Engineer: The target is TusB, a sulfurtransferase complex subunit from Bowmanella denitrificans, and we start from a 67-residue minibinder.

The target sequence, possibly just one domain, is: MILHLLRSSPFTTLDIGQSLALMDQDDGLLLMQDAVYAIQGQGQSWFEQLQQRQGIYILKEDMQARGLSHCPGFIEQVDYSKFVTLTLTFDQVVTW

The starting binder is: HPPFVFNLSDEELVDFARDYLNERFGGKVTFTKKIIRAAIILFKFADEENIEELFDILEEIVEELNQ

Predicted complex (target, then binder):
Amino acid sequence: MILHLLRSSPFTTLDIGQSLALMDQDDGLLLMQDAVYAIQGQGQSWFEQLQQRQGIYILKEDMQARGLSHCPGFIEQVDYSKFVTLTLTFDQVVTW
Amino acid sequence: HPPFVFNLSDEELVDFARDYLNERFGGKVTFTKKIIRAAIILFKFADEENIEELFDILEEIVEELNQ
Repeated sequence: MILHLLRSSPFTTLDIGQSLALMDQDDGLLLMQDAVYAIQGQGQSWFEQLQQRQGIYILKEDMQARGLSHCPGFIEQVDYSKFVTLTLTFDQVVTW
Repeated sequence: HPPFVFNLSDEELVDFARDYLNERFGGKVTFTKKIIRAAIILFKFADEENIEELFDILEEIVEELNQ
């Protein structure tokens, strides 16, 4: 089980599509920093791929810092405590 | 190839993270590879405003695991 950490906006980089292509079914994806803008991706092919997965996380503090309040229900909002716990529970962590 | 680039070699970064953790815990706690990895992730992803809070959380988790 691999946790993929994304920090760049999916509207300015290709990282989210590349991470999704490498993810196994049991892998996780954590959206942090500018990657939290992925919640505004309705209509993008990568957004449809996200909707079909479990283990999609978003850092609540980074959403709040950017004034984002509407998180799709398929994405789990996590705080700093859960973020640290996630980095400890996966077998591997890949950063983008 | 996804870019995960450290300015330090992987070995140097592990040594740096272990030394930092030993300083915070006073050198009396043995750290697992996952705890050292978590410290490395915090160095890479925390900014100066968050890094102390994130390490405080990690310390609380490590202290609970060592009880």

Where is the site?

Analyst: It spans a target helix carrying Y80, F83, V84, T87 and L88, the following loop with F90 and D91, and a neighbouring patch that includes L5, R7, M32, Q33, V93 and T95. Binder helices 3 and 4 supply most of the contacts. Every structure and binding outcome here is predicted, not measured.

Engineer: What does I35M, in binder helix 3, do?

Analyst: It scores far below the starting design. I35 only grazes target L88, and the methionine variant cannot be reliably placed on the target. So light a contact hardly explains the drop; perhaps a compact, branched side chain helps hold the binder's own helices in position.

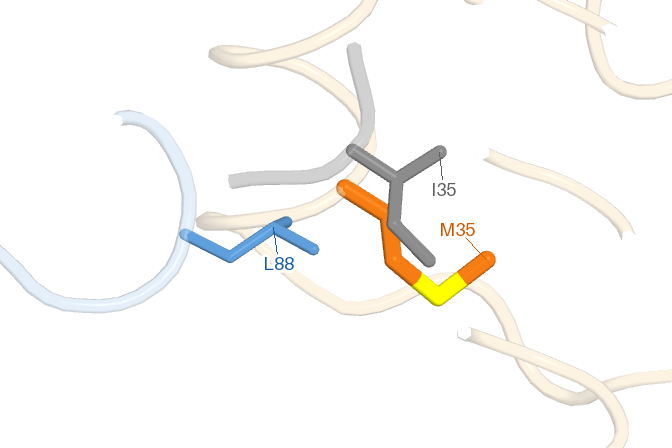
I35M beside target L88, with the old side chain gray, the new one orange and target residues blue. In every panel, a dashed line is a polar contact in that particular model; a bond that most other predictions lack is treated as absent in the text.

Engineer: And N50M, in the loop between helices 3 and 4?

Analyst: That variant scores below the start. N50 lies against target Y80 and hydrogen-bonds to it, while with methionine the binding arrangement becomes uncertain. Methionine has no amide to make that bond, which may be the cost.

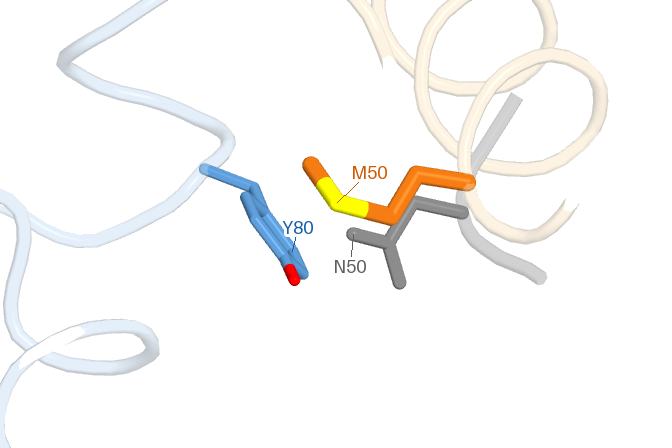
N50M near target Y80.

Engineer: How does A38F fare, in helix 3?

Analyst: Far below the start. The alanine's methyl group rests against target L88, and phenylalanine leaves no dependable model of the complex. The ring is probably too large for the gap between the helices.

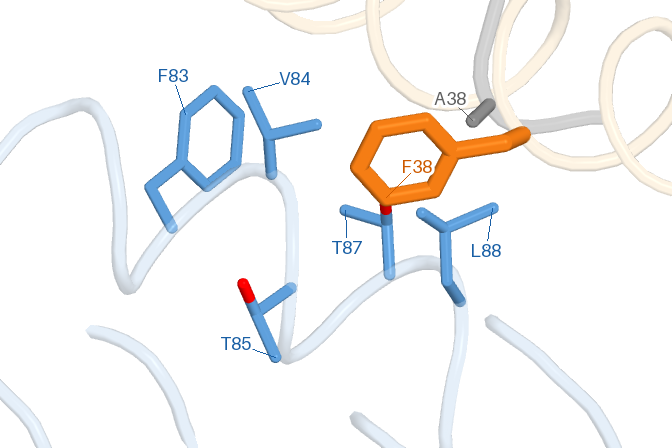
A38F laid onto the earlier design's pose, with target F83, V84, T85, T87 and L88.

Engineer: What about A38S?

Analyst: It scores above the start and becomes the current lead. Serine keeps the contact with target L88 and adds a hydrogen bond to T87, although binder R37 stops touching target Q92. The likely benefit is a hydroxyl that reaches a polar partner while adding very little bulk.

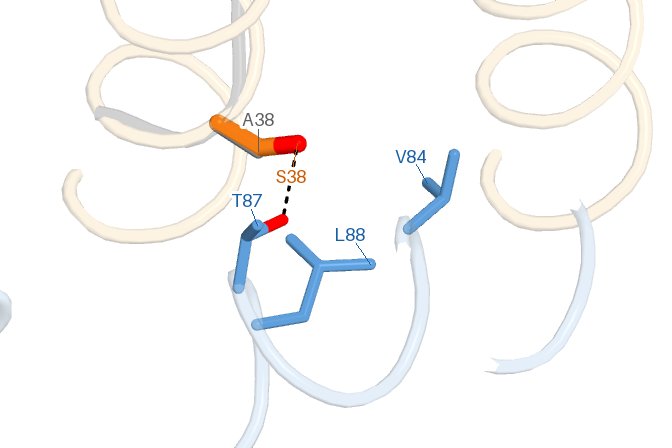
A38S with target V84, T87 and L88.

Engineer: With S38 in place, what happens with F45G, further along helix 3?

Analyst: The variant falls far below the current lead. F45 spreads over target L5, R7, M32 and T95, and its backbone hydrogen-bonds to Q33. With glycine, no trustworthy placement emerges. Removing the side chain presumably leaves that patch uncovered, and glycine may also loosen the helix.

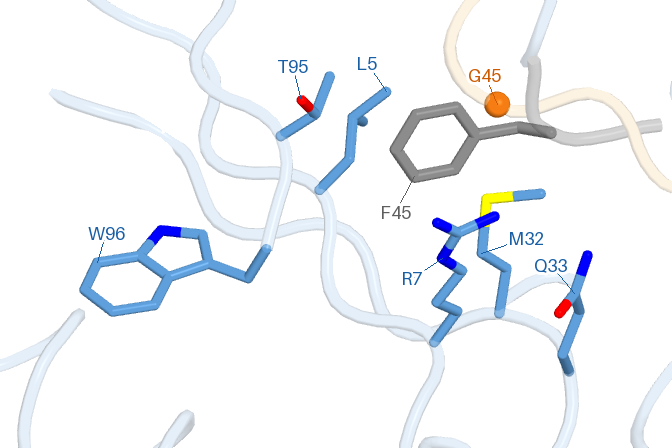
F45G laid onto the earlier design's pose, with target L5, R7, M32, Q33, T95 and W96.

Engineer: And F45V?

Analyst: This one scores above the current lead and replaces it. Valine gives up target L5 and T95, keeps R7, M32 and the backbone bond to Q33, and reaches F83. Elsewhere, binder I35 settles against target L88, while R37 loses contact with V93. A compact hydrophobic group seems to fit this patch better than a broad ring.

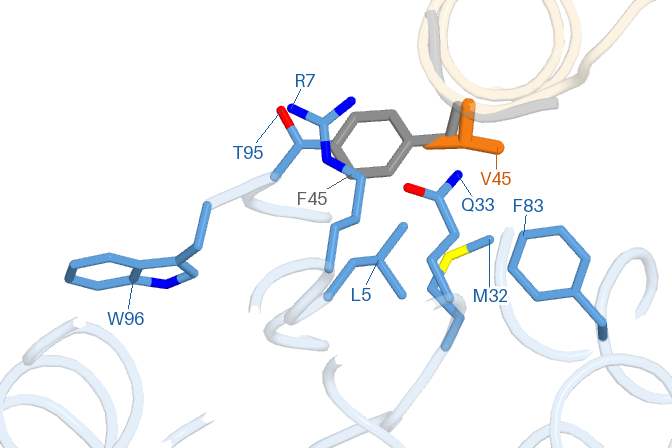
F45V among target L5, R7, M32, Q33, F83, T95 and W96.

Engineer: The current lead now has S38 and V45. How does N50F compare?

Analyst: It scores below the lead. Phenylalanine still lies against target Y80, but the asparagine's hydrogen bond is gone. Together with the methionine result, that suggests hydrophobic contact does not make up for the polar bond.

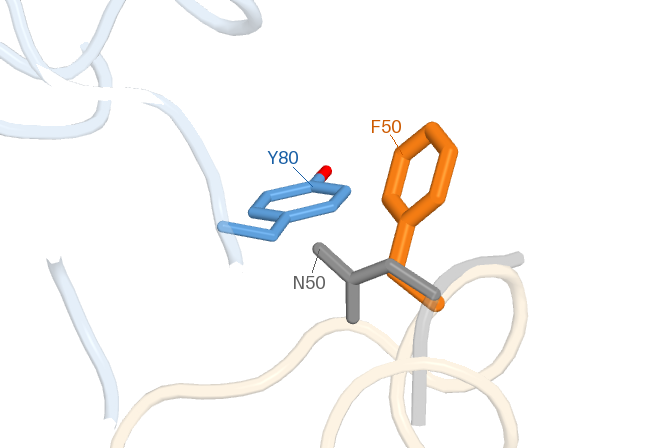
N50F beside target Y80.

Engineer: Where does V45Q land?

Analyst: Far below the current lead. Valine touches target R7, M32 and F83, whereas the glutamine variant has no convincing position on the target. An amide is probably a poor match for the nonpolar surfaces of M32 and F83, where it would shed water without an obvious replacement partner.

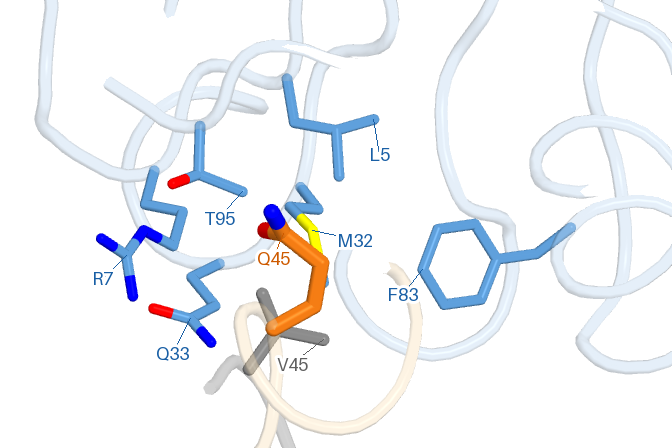
V45Q laid onto the earlier design's pose, with target L5, R7, M32, Q33, F83 and T95.

Engineer: Over in helix 1, what does F4V do?

Analyst: It scores level with the current lead, so F4 stays. Although F4 touches target T95 in the starting design, it has no persistent target contact in the lead, and neither does valine. Binder I35 slips off target L88 without apparent cost.

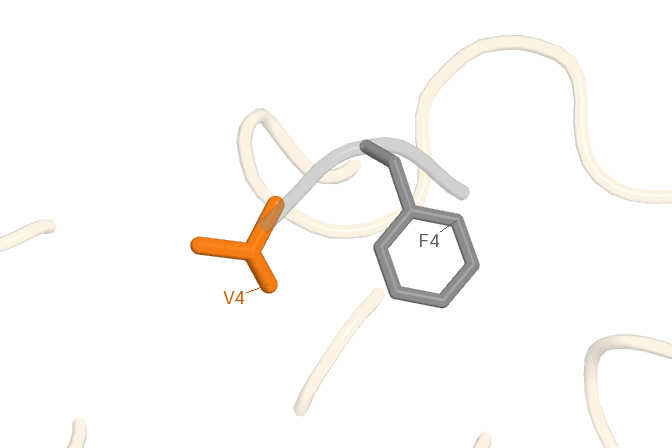
F4V, with no target residue close enough to be drawn.

Engineer: And L58K, in helix 4?

Analyst: That swap scores far below the current lead. Leucine covers target V84 and L88, and lysine keeps only V84. Binder K34 and I35 also lose L88, and I41 loses T87. A new salt bridge from K34 to target D91 and closer contact between S38 and T87 do not rescue it. The likely problem is a charge disrupting the hydrophobic cluster around L88.

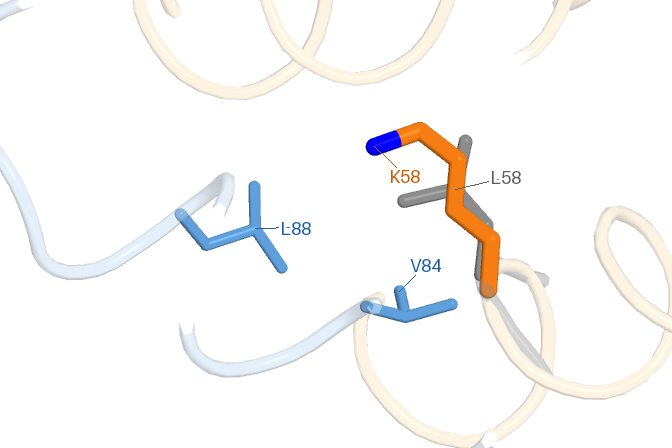
L58K with target V84 and L88.

Engineer: What about H1G, at the binder's N-terminus?

Analyst: It scores above the current lead and is carried forward with S38 and V45. Neither histidine nor glycine holds a lasting contact with the target, so the contacts do not explain the gain.

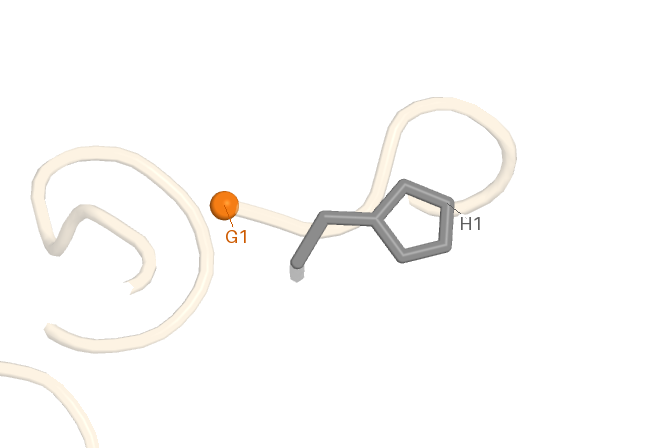
H1G, with the old binder laid onto the new pose and no target residue close enough to be drawn.

Engineer: On that background, how does the reverse swap V45F do?

Analyst: It comes in below the current lead. The ring recovers target L5 and T95 and keeps R7 and M32, but loses F83 and the backbone bond to Q33. Binder K44 also loses its backbone bond to target R7, and I35 leaves L88, though R37 gains V93 and L58 gains L88. The larger side chain may keep this end of helix 3 from sitting as snugly.

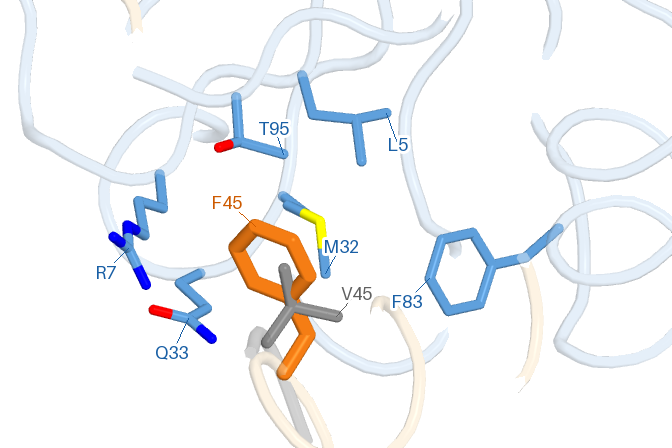
V45F among target L5, R7, M32, Q33, F83 and T95.

Engineer: What comes of I41V, in helix 3?

Analyst: The variant scores about even with the current lead, which keeps I41. Both side chains touch target V93, so isoleucine's extra carbon appears dispensable. Target L88 meanwhile trades its contact with binder I35 for one with L58.

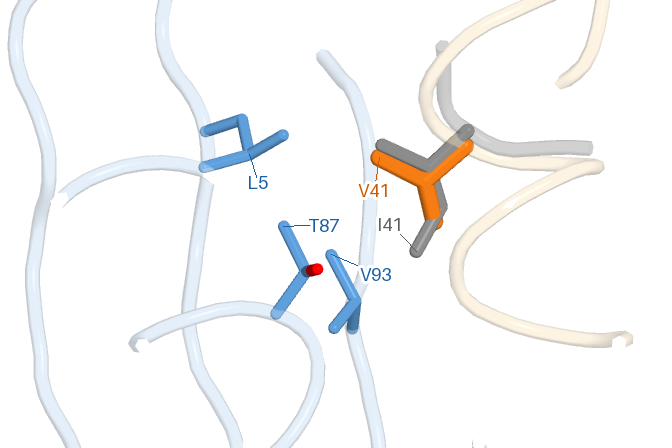
I41V with target L5, T87 and V93.

Engineer: And I35W?

Analyst: It scores far below the current lead. Tryptophan touches target L88 just as isoleucine does, and binder L58 gains L88 too, so the contacts do not account for the fall. As with methionine, a longer side chain without branching next to the backbone may fit poorly within the binder.

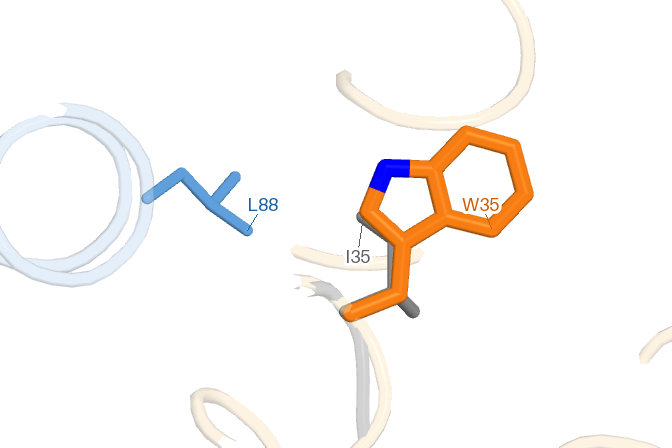
I35W beside target L88.

Engineer: How about I57F, in helix 4?

Analyst: Below the current lead. Both residues meet target Y80, S81 and V84, so no lost partner explains it. Possibly the flat ring follows the surface of the target helix less well than isoleucine does.

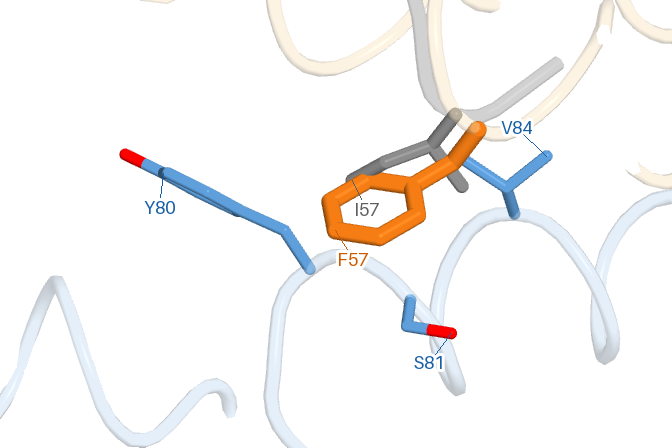
I57F with target Y80, S81 and V84.

Engineer: What does S38M give?

Analyst: A variant that scores far below the current lead. Methionine touches target V84, T87 and L88, but the serine's hydrogen bond to T87 disappears, and binder L42 and L58 both lose V84. Binder K34 gains a hydrogen bond to the backbone of L88, and I61 reaches target T85. As with phenylalanine here, bulk seems to be the trouble, crowding out neighbouring contacts.

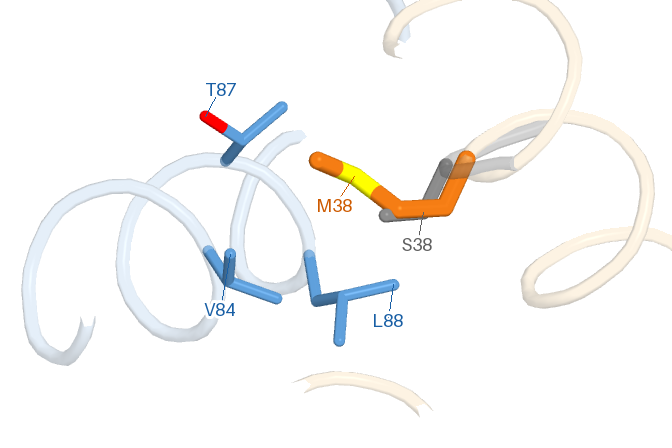
S38M with target V84, T87 and L88.

Engineer: And I35V?

Analyst: It scores on a par with the current lead, so I35 remains. Valine only brushes target L88, while binder L58 picks up contact there. Valine and isoleucine both branch next to the backbone, unlike methionine and tryptophan, which suggests compact shape matters more here than contact with L88.

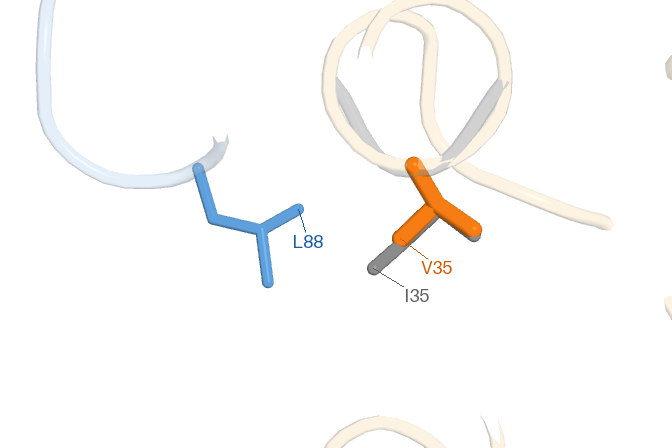
I35V beside target L88.

Engineer: What does N50F do now that the lead carries G1?

Analyst: Again it scores below the current lead. The ring rests against target Y80 without the hydrogen bond, and target L88 exchanges binder I35 for L58. The preference for asparagine holds on both backgrounds.

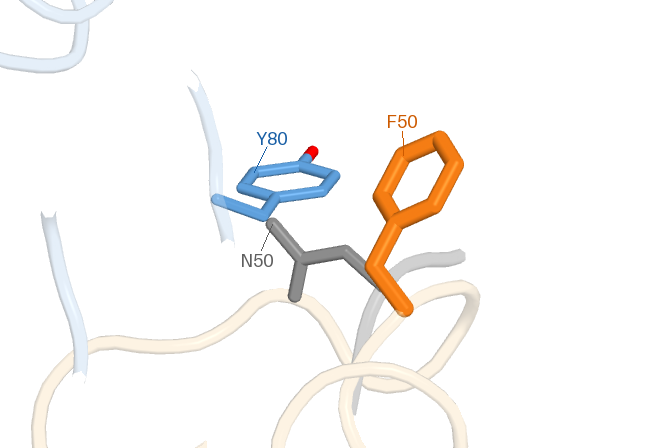
N50F next to target Y80.

Engineer: Which design is best overall?

Analyst: The one carrying H1G, A38S and F45V. It scores far above the starting design, and its interface is predicted with confidence.

Its sequence is: GPPFVFNLSDEELVDFARDYLNERFGGKVTFTKKIIRSAIILFKVADEENIEELFDILEEIVEELNQ

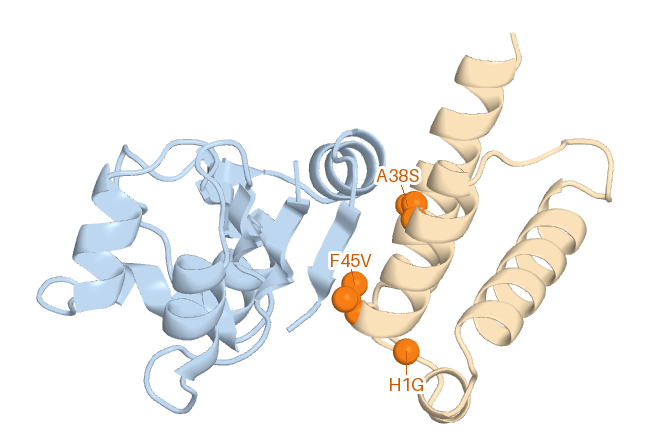
The whole final complex, with the target pale blue, the binder pale orange and the side chains that differ from the start as orange spheres.

Engineer: So what does this target want from a binder?

Analyst: The predictions favor a close-fitting hydrophobic face along target Y80, F83, V84 and L88, supplied by binder L42, L54, I57, L58 and I61. Within it, leucine is preferred to lysine at 58, and isoleucine to phenylalanine at 57. They also favor a compact hydrophobic residue at 45, with valine against target R7, M32 and F83 and nearby backbone bonds to R7 and Q33. Isoleucine or valine serves at both 35 and 41.

Among polar contacts, they favor a small serine at 38 bonding to target T87, and asparagine at 50 bonding to Y80. Binder R37 also bonds to the backbone of target T87, F90 and D91, though no swap tests it. Glycine at 1 helps for reasons the interface does not reveal.

The predictions argue against long or bulky side chains at 35 and 38, glycine, glutamine or phenylalanine at 45, a positive charge at 58, and trading the hydrogen bond at 50 for hydrophobic contact alone.